Nanobody design against a bacterial glutaredoxin domain-containing protein

Target sequence: MAGDKPIVYTLPDCPTCLKLKLAWRRRGQPFEERMVSQRQDWLNEALALADTVPIIVWPDGRVEVGFEGEEG

Starting nanobody, numbered sequentially along the chain: QVKLEESGGGSVQAGGSLRLSCAASGHTLSNSNVGWFRQVPGKEREGVARIRVRDGTTWYADSVRDRFTISQDNAKNTVYLQMNSLKLEDTAIYYCTLFLGSRLDDWSSAVVWGQGTQVTVSS

The two are predicted to dock like this:
Amino acid sequence: MAGDKPIVYTLPDCPTCLKLKLAWRRRGQPFEERMVSQRQDWLNEALALADTVPIIVWPDGRVEVGFEGEEG
Amino acid sequence: QVKLEESGGGSVQAGGSLRLSCAASGHTLSNSNVGWFRQVPGKEREGVARIRVRDGTTWYADSVRDRFTISQDNAKNTVYLQMNSLKLEDTAIYYCTLFLGSRLDDWSSAVVWGQGTQVTVSS
């Protein structure tokens, strides 16, 4: 949490992840995407947090799973 | 590092039973989506059974429904696949898999795979 922006854990074939990224890019919400298929350490982080993507970790440490009531 | 290790494979006559185990290290399965794929060499892999551990919901392929049961033992950090009334067509390599997805019919959310265990059913 060195930055002021949330981290989002995603998978490439995750419709809810795509909705989140589109919505946040449109409104100018900065975020760091961690696509868990690309790095083992990101996968390990995500698995410790939840059983589904997207997973949002806010700078204050709050963890949210899903986006607008959807997951996966 | 999350690692899955399958065991319990082997040879069995048709009509027999086997119990596959999937033990996890580096991860506690109690809040996980876990499943089993199988693959016959030269063919596409297929999903067999899946469990969402946080609420106990299960899913089974039609080809194994009523013969296979997926279950979990949280104390042993292990998921099981009980395979009864085995048929020749159940011969395959069976893989334990972790998912990061809530939909049990969405096999694209597979993120960790074991090395596989061979099941051979003979007449």
């Amino acid at each position: 949490m060195a930055g002021d922006k949330p981290i989002v854990y995603t998978l490439p074939d995750c419709p809810t992840c795509l909705k989140l990224k589109l919505a946040w890019r449109r409104r100018g919400q900065p975020f760091e995407e961690r696509m868990v298929s690309q790095r083992q350490d990101w996968l390990n982080e995500a698995l410790a947090l939840a059983d589904t993507v997207p997973i949002i970790v806010w700078p204050d440490g709050r963890v949210e799973v899903g986006f607008e009531g959807e997951e996966g | 590092q999350v690692k899955l290790e399958e065991s319990g494979g082997g040879s069995v006559q048709a009509g027999g039973s086997l119990r596959l185990s999937c033990a996890a290290s580096g991860h506690t399965l109690s809040n996980s989506n876990v499943g089993w794929f199988r693959q016959v060499p030269g063919k596409e892999r297929e999903g067999v059974a899946r469990i969402r551990v946080r609420d106990g919901t299960t899913w089974y392929a039609d080809s194994v429904r009523d013969r296979f049961t997926i279950s979990q033992d949280n104390a042993k950090n292990t998921v099981y696949l009980q395979m009864n009334s085995l048929k020749l067509e159940d011969t395959a390599i069976y893989y334990c898999t972790l998912f990061l997805g809530s939909r049990l019919d969405d096999w694209s959310s597979a993120v960790v795979w074991g090395q596989g265990t061979q099941v051979t059913v003979s007449s």

All structures and outcomes here come from computation, and none has been measured in the laboratory.

1. S109P ranks worse than the starting design, which remains the template, the best design so far. Serine and proline at this CDR3 position both only graze target L11, but the backbone hydrogen bond between binder L100 and target V53 disappears. Proline may restrict the loop to a less suitable shape.

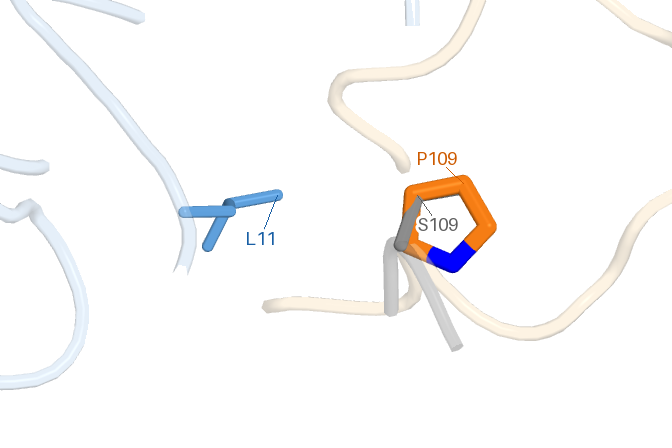
S109P beside target L11, with the old side chain in gray, the new one in orange and target residues in blue. Here and below, any dashes link polar atoms that lie close in one sampled model; the text goes by what most predictions agree on, which may be fewer bonds.

2. L100H is predicted to be severely damaging. The CDR3 leucine rests against target L47, D51, T52 and V53, whereas the histidine variant cannot be placed reliably on the target. A polar ring probably suits this partly hydrophobic site poorly.

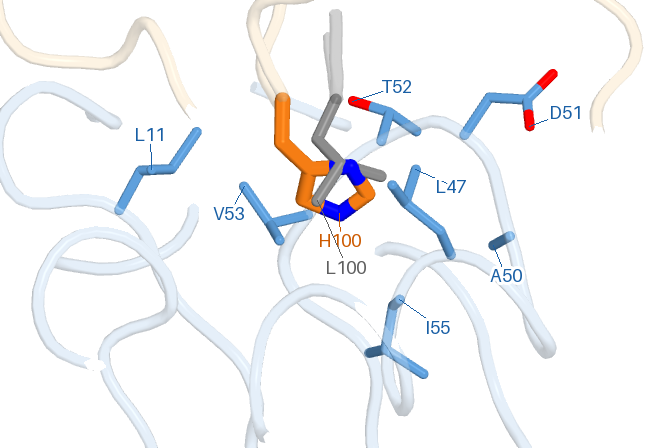
L100H with target L11, L47 and the A50 to V53 stretch.

3. V111R gives a large predicted loss. The valine, also in CDR3, lies against target L11 and L43, and with arginine no dependable binding mode emerges. A long, charged side chain is likely hard to accommodate against two leucines.

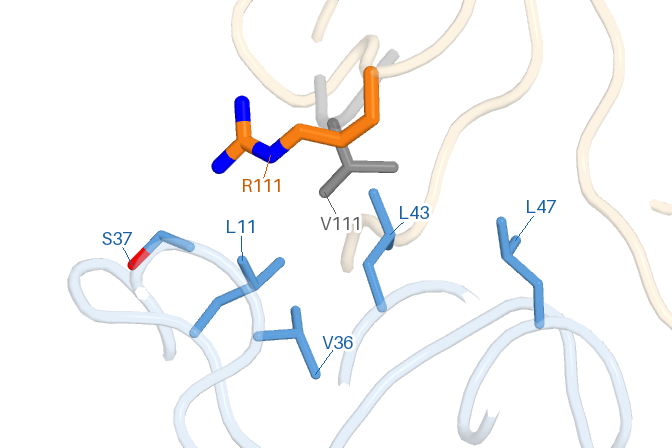
V111R among target L11, V36, S37, L43 and L47.

4. L100M is predicted to be advantageous and becomes the template. Methionine keeps the leucine's contacts, including the backbone bond to target V53, and also reaches target A46, so its flexible hydrophobic chain may fill the site better. Around target D51, hydrogen bonds from binder H27 and S32 replace the R54 salt bridge and the G101 backbone bond.

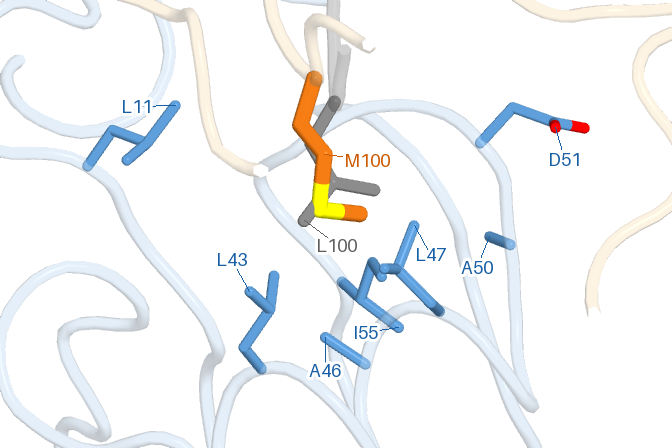
L100M with target L11, L43, A46, L47 and D51.

5. S109D ranks worse and is dropped. Like serine, the aspartate hardly meets target L11, and binder S108 gains a hydrogen bond to target D13. These contacts do not explain the loss, though an added negative charge near that acidic residue could be unfavorable.

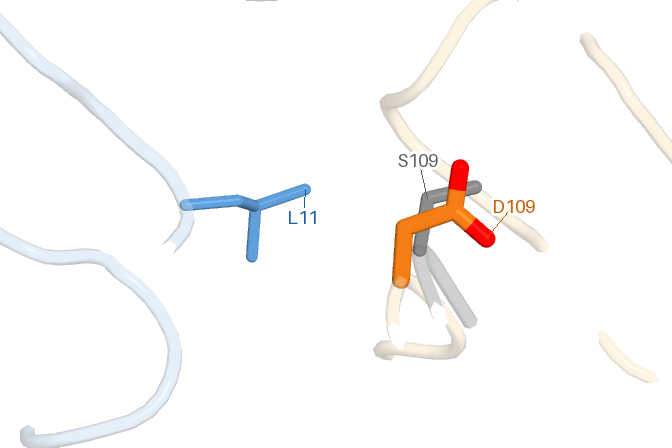
S109D next to target L11.

6. L98T brings a large predicted loss. This CDR3 leucine leans on target L47, and the threonine variant has no trustworthy modelled position on the target. The shorter, more polar residue may give up hydrophobic contact or support the loop less well.

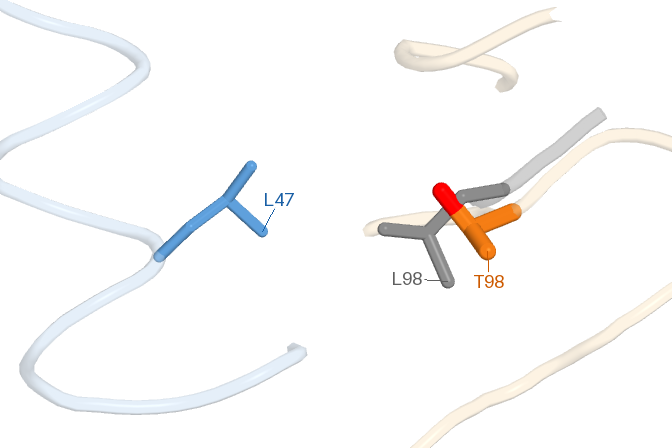
L98T and target L47.

7. S32Y ranks far worse. The CDR1 serine hydrogen-bonds to target D51, while tyrosine makes no lasting contact with the target. Binder R54 regains its salt bridge, but the H27 bond to target D51 and the backbone bond from binder M100 to target V53 are lost. The bulky ring may force the nanobody to sit differently.

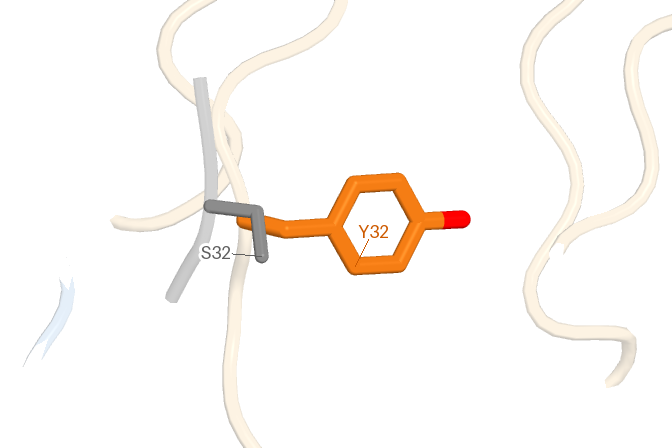
S32Y, with the old binder laid onto the new pose and no target residue close enough to draw.

8. S102A is predicted to be tolerated, with no clear gain, so the template keeps serine. Alanine at this CDR3 position still touches target E71 but cannot hydrogen-bond to its backbone as serine does. That bond appears dispensable here.

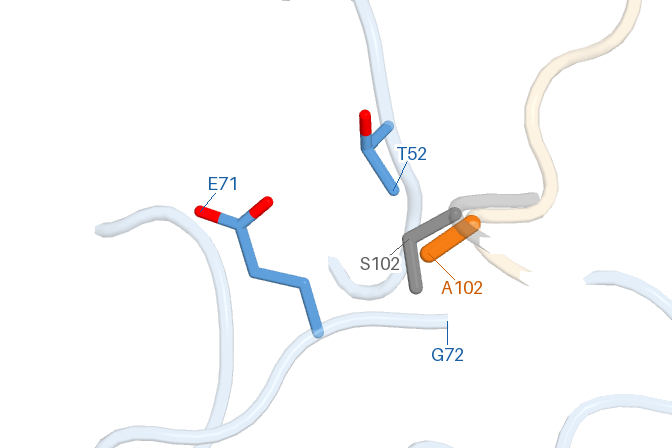
S102A with target T52, E71 and G72.

9. G101K+S109D gives a predicted gain, and both mutations enter the template. Glycine and serine make only glancing contacts, whereas K101 lies along target L11 and G72, D109 settles against target L11, P12 and D13, and each hydrogen-bonds to the D13 backbone. Since S109D alone ranks worse, the gain seems to require the lysine, whose positive charge may offset the neighboring aspartates. G101K is not tested alone, so the contribution of D109 remains uncertain.

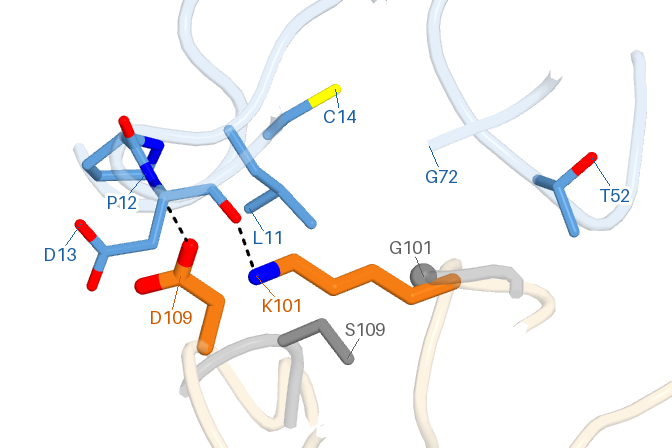
G101K+S109D with target L11 to C14, T52 and G72.

10. M100W+D109M is predicted to be strongly damaging. Tryptophan extends to target L11, V36 and L43 but loses the backbone bond to target V53. Binder M109 trades contact with target P12 for C14 and G72, while binder K101 loses its hold on target L11 and D13. Bulk at either position may displace CDR3, but the two effects cannot be separated.

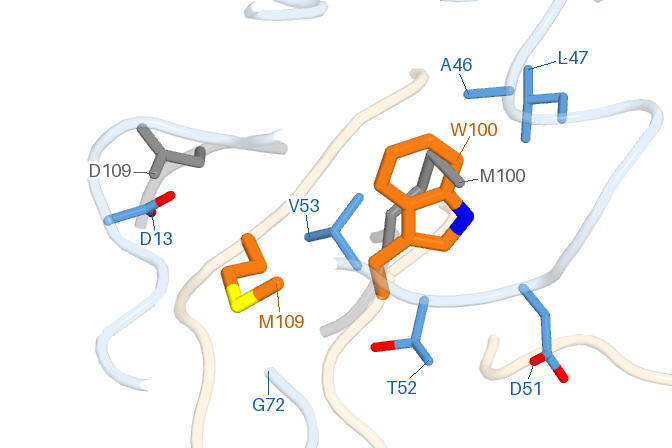
M100W+D109M with target D13, A46, L47, D51 to V53 and G72.

11. S32A ranks better and is carried forward. In this template the serine only brushes target D51, and alanine makes similarly faint contact with target L47 and D51. The changes lie mostly elsewhere: binder V2 gains a backbone hydrogen bond to target Q40 and shifts from target L47 to L43, and binder H27 meets target N44. Given the tyrosine result, a small residue here may help this side of the nanobody settle against the target helix.

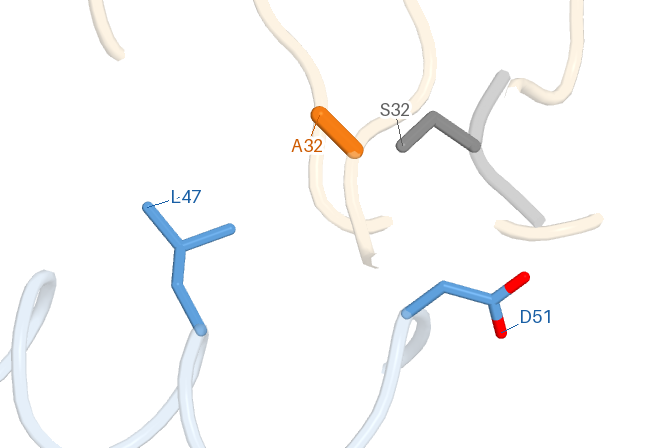
S32A near target L47 and D51.

12. D109Y produces a large predicted loss. Tyrosine removes the like-charge pairing with target D13 and spreads onto target C14, P15, V53 and G72. However, its hydrogen bond goes to the target G72 backbone instead of D13, and binder K101 again loses target L11 and D13. The ring probably crowds out the lysine, at a cost the broader contact does not repay.

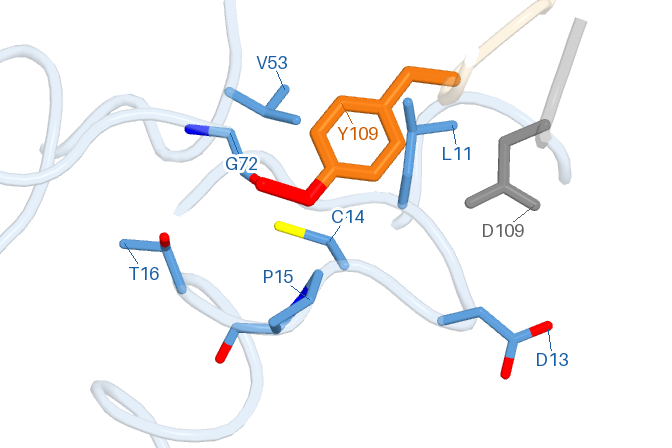
D109Y with target L11, D13 to T16, V53 and G72.

13. S102V+D109Y also ranks far worse. The serine's hydrogen bonds to target T52 and E71 give way to a valine contact with target D51. Here the tyrosine keeps a bond to the target D13 backbone, yet binder K101 still leaves target L11. D109Y is strongly damaging by itself, so little can be concluded about the valine.

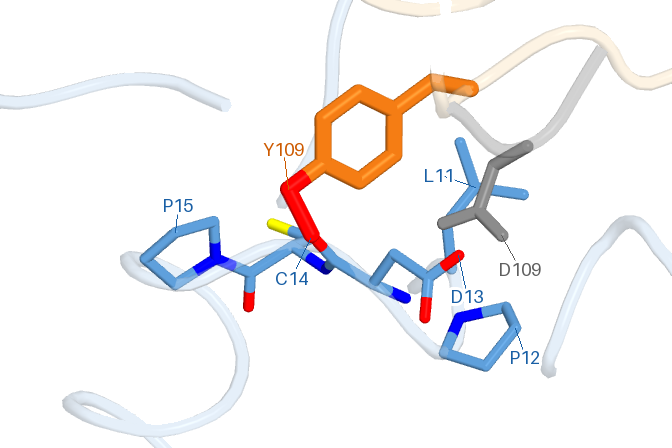
D109Y in the double variant, with target L11 to P15.

14. N31G is predicted to be damaging. The CDR1 asparagine hydrogen-bonds to the backbone of target L47 and touches target A50 and D51, while glycine just skims D51. The contacts that binder V2 and H27 gained with S32A also vanish, suggesting that the asparagine helps hold this edge of the interface in place.

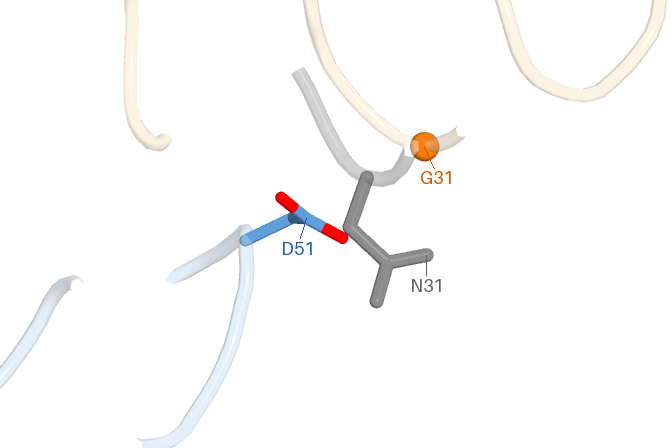
N31G near target D51, with the old binder laid onto the new pose.

15. N33S+M100I ranks about level with the template and is not adopted. In CDR1, serine loses the asparagine's hydrogen bond to the target D51 backbone, though binder K101 gains a backbone bond there. Isoleucine keeps the bond to target V53 and the contacts with A46, L47 and D51, exchanging L43 for L11 and T52. Both mutations may be tolerated, or their effects may cancel.

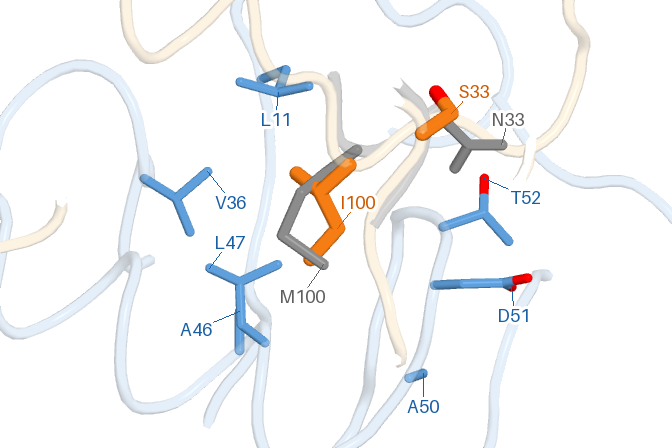
N33S+M100I with target L11, V36, A46, L47 and A50 to T52.

16. H27S+K101R gives a predicted loss, leaving the template unchanged. The CDR1 histidine lies against target N44 and L47, which serine scarcely reaches. Arginine retains the lysine's contacts and adds target C14 and G72, but binder S102 loses its hydrogen bond to target E71. Reduced contact with the target helix is a plausible cause, although neither mutation is tested alone.

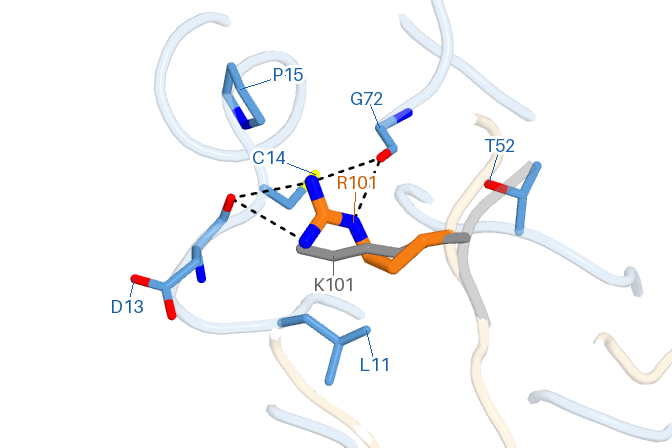
K101R with target L11, D13 to P15, T52 and G72.

The best design overall carries S32A+L100M+G101K+S109D. It ranks far better than the start, and its interface is predicted with confidence.

Final sequence: QVKLEESGGGSVQAGGSLRLSCAASGHTLSNANVGWFRQVPGKEREGVARIRVRDGTTWYADSVRDRFTISQDNAKNTVYLQMNSLKLEDTAIYYCTLFMKSRLDDWSDAVVWGQGTQVTVSS

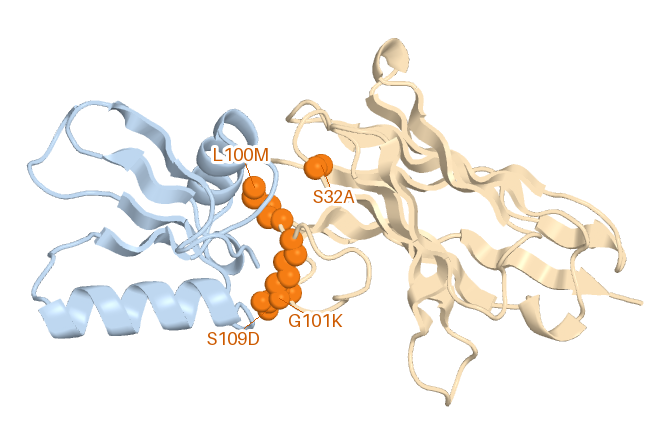
The final complex, with the target in pale blue, the binder in pale orange and side chains that differ from the start as orange spheres.

Against this target, the predictions favor hydrophobic CDR3 side chains on the surface formed by target L11, L43, A46 and L47. Binder position 100 is central and does best with a medium-sized, nonaromatic residue that preserves the backbone bond to target V53. Methionine improves on leucine, and isoleucine may also serve. Binder L98 and V111 are best kept, as the polar or charged replacements tried give large predicted losses.

At the target loop from L11 to D13, the predictions favor binder K101 together with D109, both bonded to the D13 backbone. Near target D51 and the preceding helix, they favor a small alanine at binder position 32 and asparagine at 31. Binder H27, N33 and R54 also contact this region, although their individual value is not established, and position 102 accepts alanine where tested.

The choices to avoid are histidine at binder position 100, tyrosine at 32 or 109, proline at 109, and D109 without the lysine. Bulky residues that reach more of the target while displacing K101 consistently rank worse.